Interviewer: How does a binder cover exposed hydrophobic side chains and a flat patch of helix while also accommodating the charges around them? That is the problem at this site on an anti-sigma factor antagonist from Halomonadaceae.

The target sequence is: MFSIEKHDDGEGTVTLNLSGQFDFNAYSEFKPKQTEALDTPGAKFIVLDLSRLDYLDSAALGTLLLLREKAQDRGIEIVIRGATGVVQEILEIAHFQRMFRFID

The starting minibinder, of 73 residues, is: NPSLALVPFYRAKLLEKTDDYLIIELQGQTVRVDRPEPDAEVMPFEFDGNRATAHYNPDSKSNTLTITVEEPQ

Predicted structure:
Amino acid sequence: MFSIEKHDDGEGTVTLNLSGQFDFNAYSEFKPKQTEALDTPGAKFIVLDLSRLDYLDSAALGTLLLLREKAQDRGIEIVIRGATGVVQEILEIAHFQRMFRFID
Amino acid sequence: NPSLALVPFYRAKLLEKTDDYLIIELQGQTVRVDRPEPDAEVMPFEFDGNRATAHYNPDSKSNTLTITVEEPQ
């Protein structure tokens, strides 16, 4: 099961907290939160908090790349936080550290 | 999950876009990707017998998109 929560942290930062299994079937839950975050007035950063995410697949990686493209068009930087375990391994294999900023 | 492998992702060239489908060039092949609705941006399809997903940004300034491919289960 997948879930996503959005928090407007102010000062141009919006956080998306992802939980569970992020696969193709999760896109219906992801898209509305993506849209809300991208359309937040004054947004400069979208933080993807993956600390509660257990897994993601190739379709999910593609969804994150699509978010990055859309954010770039709006001058918004995507930042990844909290990836651990198999999620961190998958992101490293996909070379996401070369495309996204990672923070802790 | 040993049944799910990290699969490569590719950049494909967008050749044609309509409300019902995209035509893309993927690894030297011309491929039709059906859109389940006129503004669909994430679309499943089959490529070389594998499940694949097209990730299309309609506001992109390039004529490219990301394709992710998974091995069949």

Designer: It begins by laying its strands across the target's helices. All structures and outcomes here are computed predictions, not measurements.

Interviewer: The first step is Val42Leu. The binder's Val42, in strand 4, rests against target Phe24 and Tyr27. Is this a predicted improvement?

Designer: No, predicted binding is about the same. Leucine meets the same rings, so either side chain seems to fit. Binder Glu41 gains a hydrogen bond to target Tyr27, while binder His55 loses target Leu66. The starting design remains the running best.

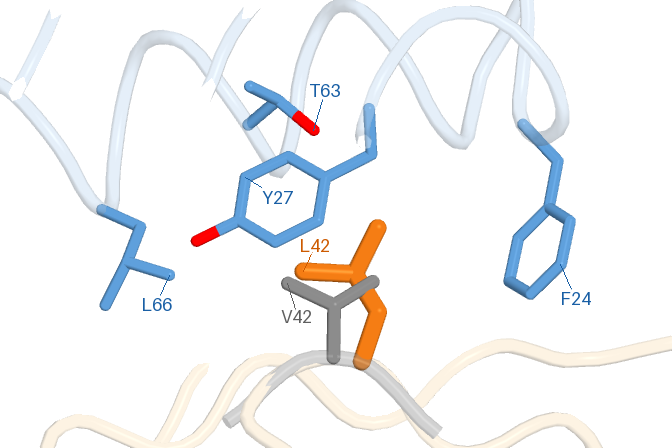
Val42Leu, with the old side chain gray, the new one orange, and target Phe24, Tyr27, Thr63 and Leu66 blue. Only one of the repeated predictions is pictured each time, with dashes for its possible hydrogen bonds; the text goes by what most predictions agree on, which may be fewer bonds.

Interviewer: Next is Val42Leu/Thr53Met/His55Phe/Thr66Ile. On the target, Val42 touches Phe24 and Tyr27, Thr53 touches Phe24, His55 covers Ala59, Gly62 and Leu66, and Thr66 grazes Leu65. Affinity-enhancing, affinity-reducing or affinity-neutral?

Designer: Affinity-enhancing in the prediction, and this becomes the running best. Leu42 and Met53 keep their partners, Phe55 covers target Ala59, Gly62 and Thr63, and Ile66 settles against target Leu65. More nonpolar surface is probably buried, though no single substitution can take the credit.

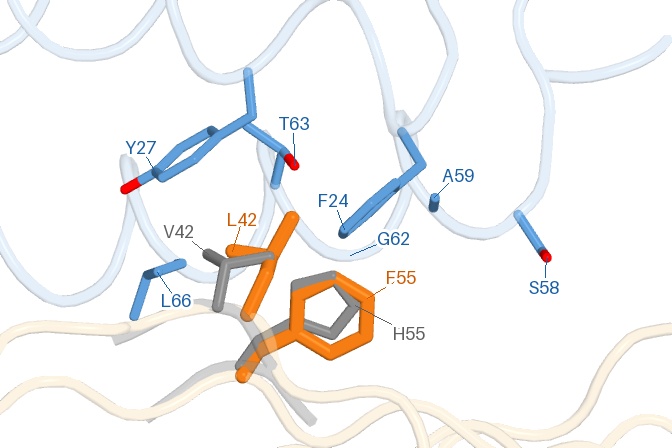
His55Phe and Val42Leu near target Phe24, Tyr27, Ala59, Gly62 and Thr63.

Interviewer: Glu41, in a binder loop, now lies against target Tyr27, hydrogen-bonds to it, and forms salt bridges with target Lys31 and Lys70. Does Glu41Met help or hurt?

Designer: It hurts predicted binding badly, and no reliable bound arrangement emerges. Methionine is long but uncharged, so it presumably leaves the lysines without a partner.

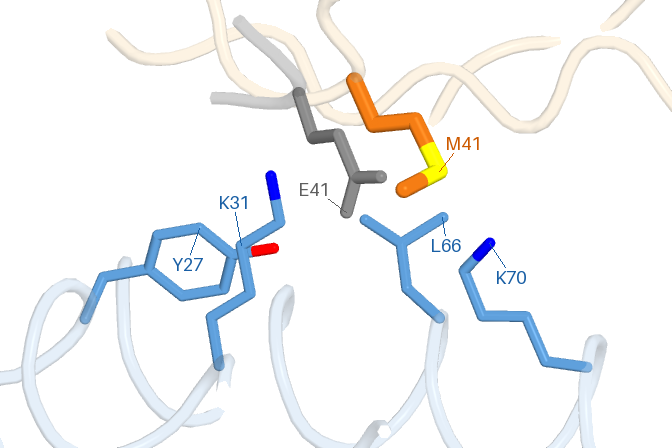
Glu41Met beside target Tyr27, Lys31 and Lys70.

Interviewer: The binder's own Leu65, in strand 6, has no consistent contact with the target. Your verdict on Leu65Ile: tighter, looser or the same?

Designer: Looser, as modelled. Isoleucine makes no consistent contact either. Binder Phe9 gains target Phe96, and binder Asn57 gains a hydrogen bond to target Glu69, so the contacts don't explain the loss.

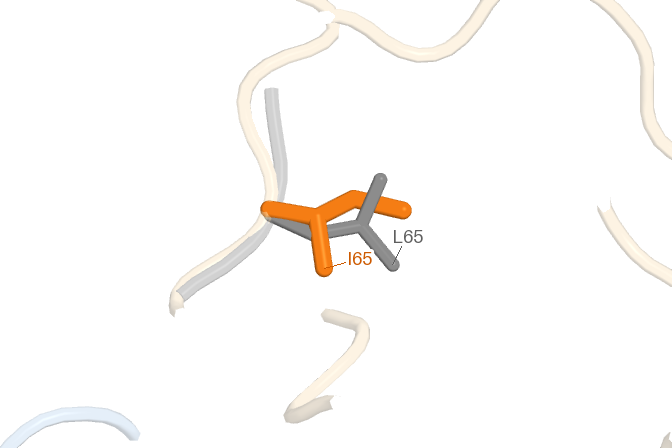
Leu65Ile in the binder, with no target residue near enough to draw.

Interviewer: Binder Phe55, in strand 5, sits on target Ala59, Gly62 and Thr63. What is the predicted consequence of Phe55Gln?

Designer: Decline, and a large one, with no convincing placement of the binder. Glycine and alanine leave a flat patch on a helix, which probably suits a ring better than a flexible polar amide.

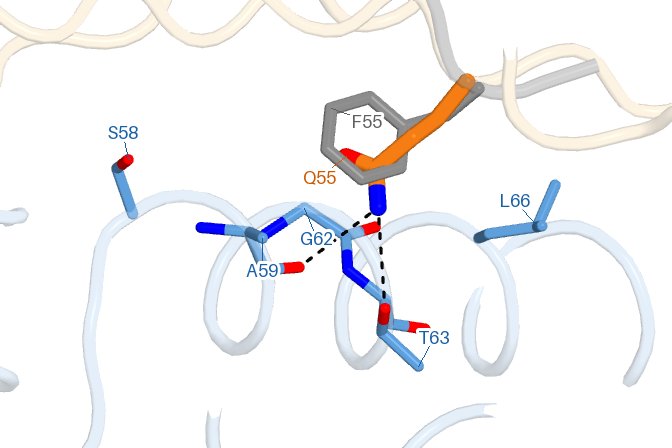
Phe55Gln over target Ala59, Gly62 and Thr63.

Interviewer: Glu41Ile replaces the glutamate that meets target Tyr27, Lys31 and Lys70. Does it make the association less stable?

Designer: Yes, far less stable by prediction, and how the binder would sit is uncertain. Isoleucine's side chain offers neither charge nor a hydrogen-bond acceptor, and hydrophobic bulk appears to be no replacement.

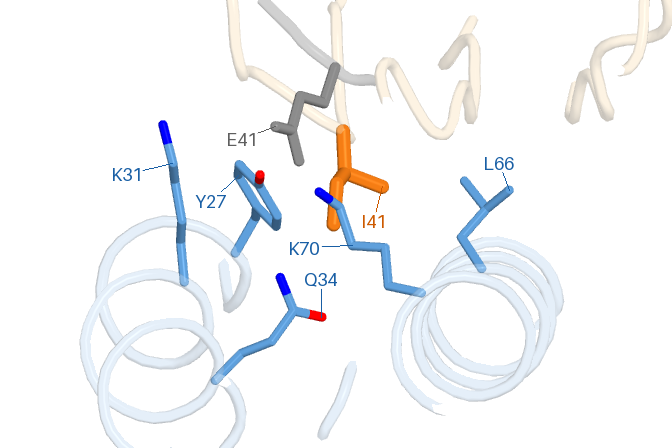
Glu41Ile near target Tyr27, Lys31, Gln34 and Lys70.

Interviewer: Phe55Leu puts an aliphatic side chain where the ring covers target Ala59, Gly62 and Thr63. Is that an improvement?

Designer: No, a large predicted regression. Leucine retains only Gly62. Binder Thr68 regains target Ser58, but binder Glu70 comes close to the like charge of target Asp57. Hydrophobicity alone seems insufficient without the ring's broad face.

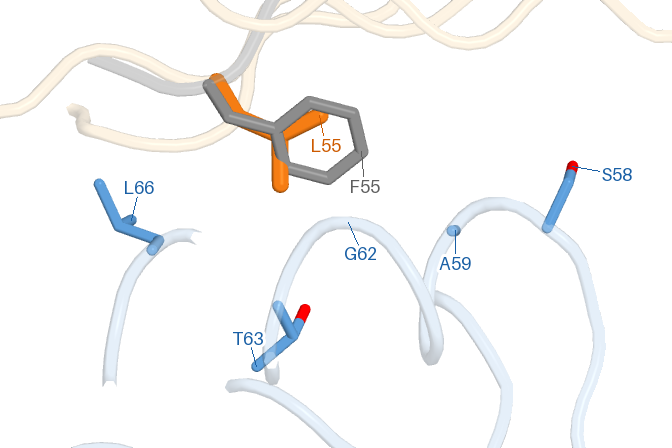
Phe55Leu with target Ser58, Ala59, Gly62 and Thr63.

Interviewer: How would you categorise Glu41Gln, which swaps the carboxylate facing target Tyr27, Lys31 and Lys70 for an amide?

Designer: Strongly affinity-reducing, as computed, with no dependable model of the complex. Glutamine has nearly the same shape and can still hydrogen-bond, which points to the negative charge as the feature that matters.

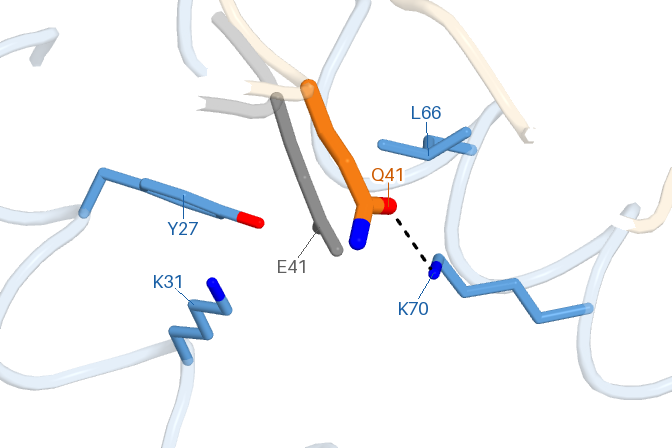
Glu41Gln facing target Tyr27, Lys31 and Lys70.

Interviewer: Take Val7Ser/Asp39Gln/Leu42Met/Phe55Thr. Val7 touches target Ser58, Asp39 skims target Lys31, Leu42 meets target Phe24 and Tyr27, and Phe55 covers the patch around target Gly62. Help or hurt?

Designer: It is predicted to hurt greatly, and the binder finds no clear position. Losing the ring at 55 is a plausible cause, but the other substitutions may contribute.

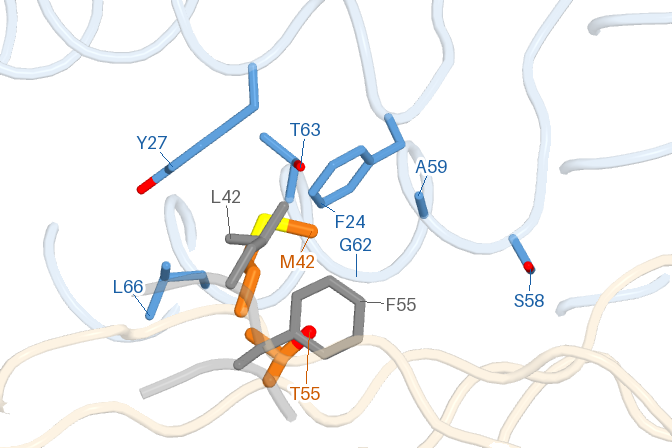
Leu42Met and Phe55Thr near target Phe24, Tyr27, Ala59 and Gly62.

Interviewer: Phe55Met exchanges the ring on target Ala59, Gly62 and Thr63 for a long thioether. Tighter, looser or the same?

Designer: Much looser in the prediction, with no trustworthy contacts to read. Methionine is nonpolar but flexible, and probably cannot stand in for a rigid, flat surface. The design from step two is still the running best.

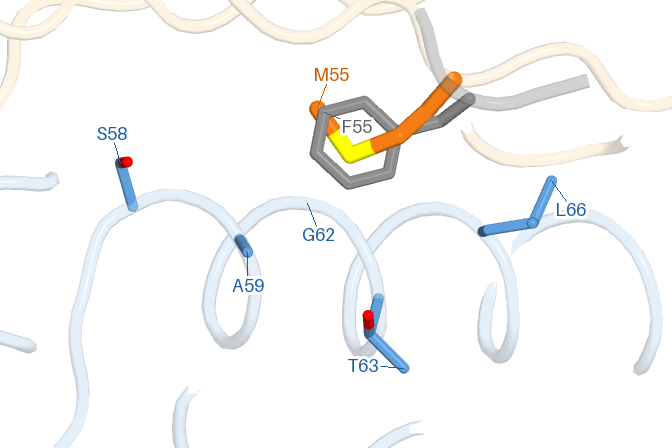
Phe55Met above target Ala59, Gly62 and Thr63.

Interviewer: In Asp20Arg/Pro36Ser/Met53Ile, the loop residues Asp20 and Pro36 have no lasting target contact, while Met53 leans on target Phe24. A verdict on the predicted effect?

Designer: Improvement, and all three are carried forward. Ile53 lies against target Ala59 instead, binder Leu6 reaches target Ile93, and Arg20 and Ser36 make no lasting contact. Beta-branched isoleucine suits a strand, which may help, but its effect isn't separated from the loop changes.

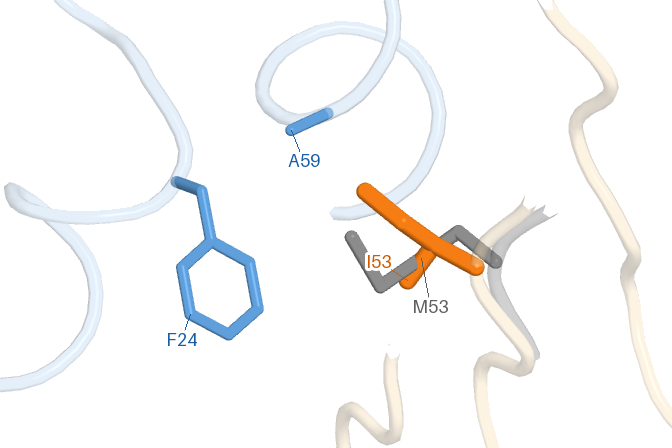
Met53Ile with target Phe24 and Ala59.

Interviewer: Now Leu4Ile/Glu41Leu/Asp59Pro. Leu4 touches target Glu89, Glu41 bonds with target Tyr27 and Lys70, and Asp59 brushes target Asp73. Does the association become less stable?

Designer: Yes, it is expected to be far less stable, and the binder cannot be placed with confidence. Removing the charge at 41 could be enough, although proline may also constrain its loop unfavorably.

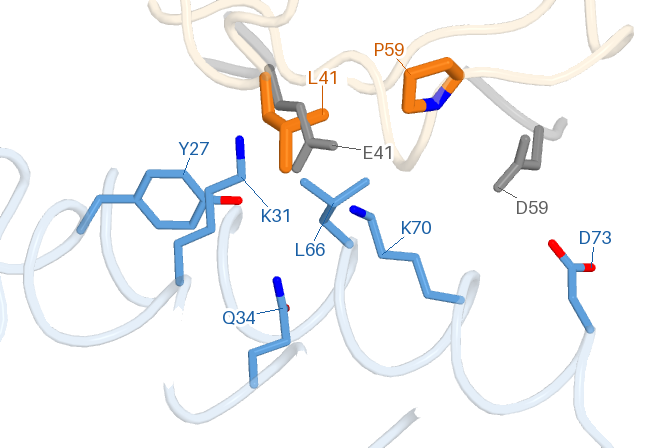
Glu41Leu and Asp59Pro, laid onto the earlier design's pose, near target Tyr27, Lys31, Lys70 and Asp73.

Interviewer: Glu41Asn changes only the residue that hydrogen-bonds to target Tyr27 and pairs with target Lys70. Does it improve binding?

Designer: No, it is a severe predicted regression, leaving the bound geometry unresolved. Asparagine is polar but shorter and neutral, so the missing charge is again the likely reason.

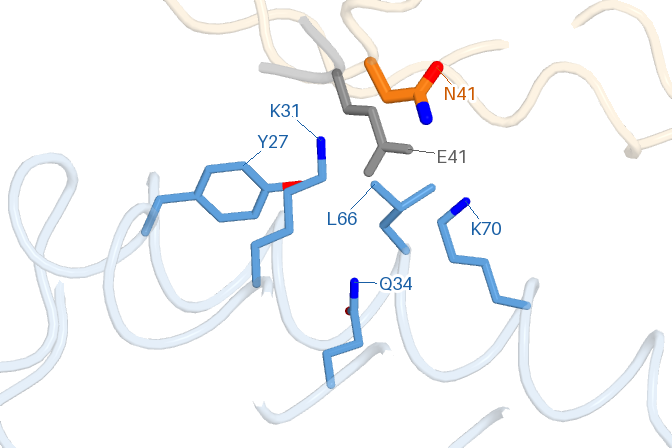
Glu41Asn alongside target Tyr27, Lys31 and Lys70.

Interviewer: Ser36Pro/Leu42Val/Ile53Thr restores three starting residues. Ser36 has no regular target partner, Leu42 meets target Phe24 and Tyr27, and Ile53 meets target Ala59. Which category?

Designer: Sharply affinity-reducing, by prediction. Val42 keeps the aromatic partners, Thr53 shifts to target Phe24, and binder Glu41 loses its hydrogen bond to target Tyr27. That bond appears with Leu42 in step one, so leucine may help position the glutamate. Still, that step is neutral, and this loss can't be pinned on one substitution.

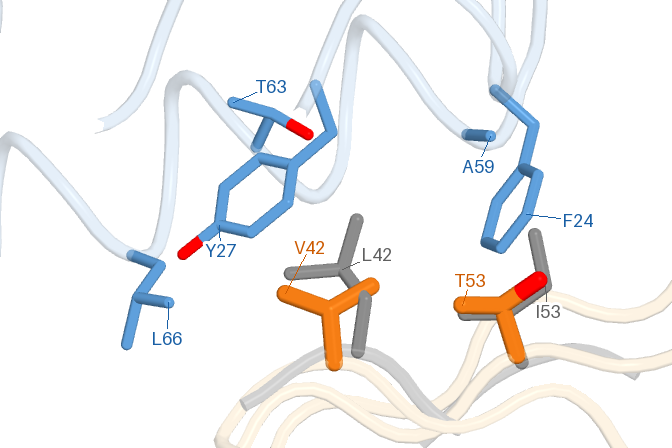
Leu42Val and Ile53Thr with target Phe24, Tyr27 and Ala59.

Interviewer: Consider Leu4Ala/Leu42Lys/Tyr56Ser. Leu4 contacts target Glu89, Leu42 contacts target Phe24 and Tyr27, and Tyr56 only just reaches target Leu66. Does it help or hurt?

Designer: It hurts modelled binding heavily, and no credible complex results. Lysine would bring a positive charge to a nonpolar contact near the target's own lysines. That is a likely cost, though the other two substitutions also remove bulk.

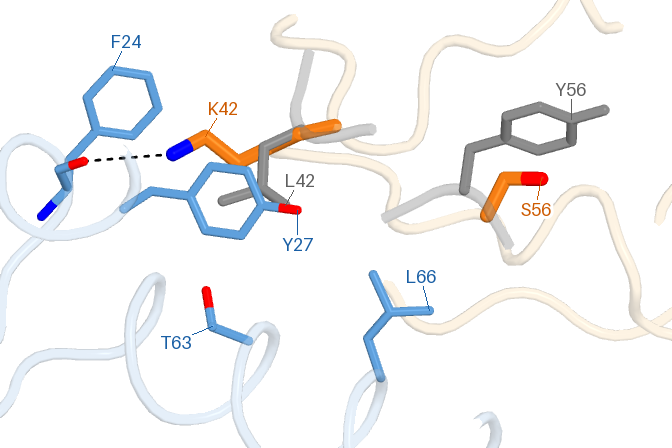
Leu42Lys and Tyr56Ser near target Phe24, Tyr27 and Leu66.

Interviewer: Binder Pro8, in strand 1, makes no persistent contact with the target. Your verdict on Pro8Ser?

Designer: Tighter, as predicted, making this the running best. Serine has no persistent contact either, but binder Phe9 gains target Ala94 and binder Glu41 regains its salt bridge with target Lys31, while binder Leu6 leaves target Ile93. Replacing proline restores a backbone NH and may let the strand sit more regularly, so the benefit is probably indirect.

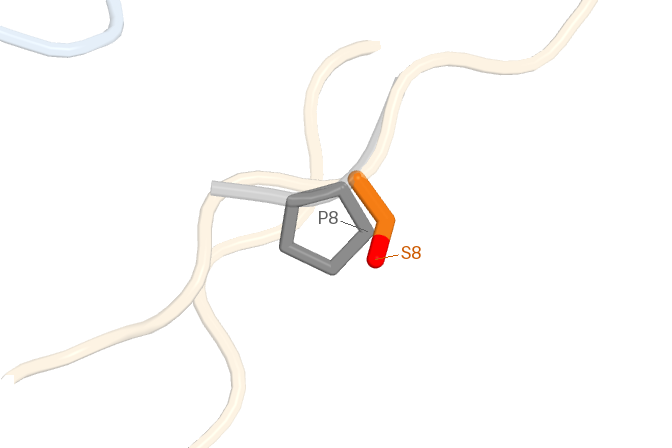
Pro8Ser in the binder, with no target residue close enough to show.

Interviewer: In this design, Phe55 spans target Ala59, Gly62, Thr63 and Leu66. What is predicted for Phe55Gln here?

Designer: Decline, again a steep one. This time the binder can be placed, and glutamine keeps Gly62 and Leu66 but loses Ala59 and Thr63. Binder Phe9 gains target Phe96 and binder Thr68 gains target Ser58, apparently without making up for the ring.

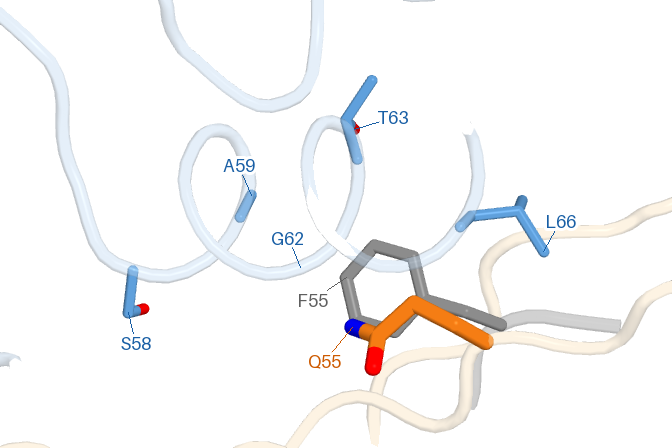
Phe55Gln with target Ala59, Gly62, Thr63 and Leu66.

Interviewer: Which design is best overall?

Designer: The one from step sixteen, carrying Pro8Ser/Asp20Arg/Pro36Ser/Val42Leu/Thr53Ile/His55Phe/Thr66Ile. It is predicted to bind far better than the start, with a confidently modelled interface.

Its sequence is: NPSLALVSFYRAKLLEKTDRYLIIELQGQTVRVDRSEPDAELMPFEFDGNRAIAFYNPDSKSNTLIITVEEPQ

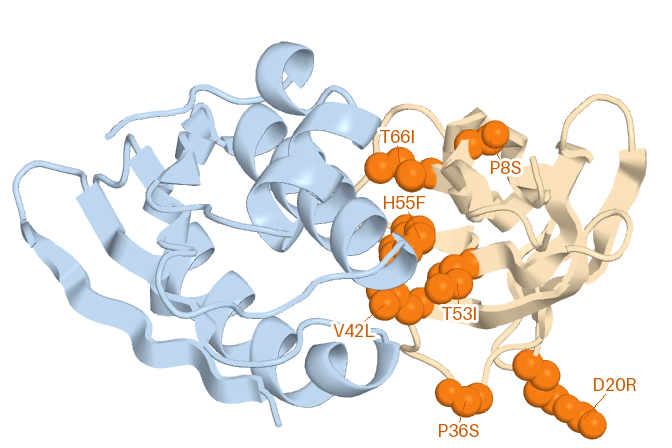
The whole final complex, with the target pale blue, the binder pale orange, and side chains that differ from the start as orange spheres.

Interviewer: So what does this target want from a binder?

Designer: The predictions favor a nonpolar center with matched charges at its edge. The clearest preferences are phenylalanine at binder position 55, covering the helix around target Gly62, and glutamate at 41, engaging target Tyr27, Lys31 and Lys70.

Around them, the favored design sets Leu42 against target Phe24 and Tyr27, Ile53 against target Ala59, and Ile66 against target Leu65, although these hydrophobic residues show a benefit only in combinations. Serine is favored over proline at 8, so positions without direct contact also deserve attention.

Other binder contacts are modelled but not tested individually. Phe9 meets target Leu61, Leu65 and Ala94, Pro44 meets target Phe24, Val7 and Glu70 meet target Ser58, and Arg11 and Asn57 bond with target Glu69.

The predictions argue against isoleucine at binder position 65 and, less certainly, lysine at 42. Above all, they disfavor neutralizing Glu41, even with a similar amide, and trading the ring of Phe55 for an aliphatic or polar side chain.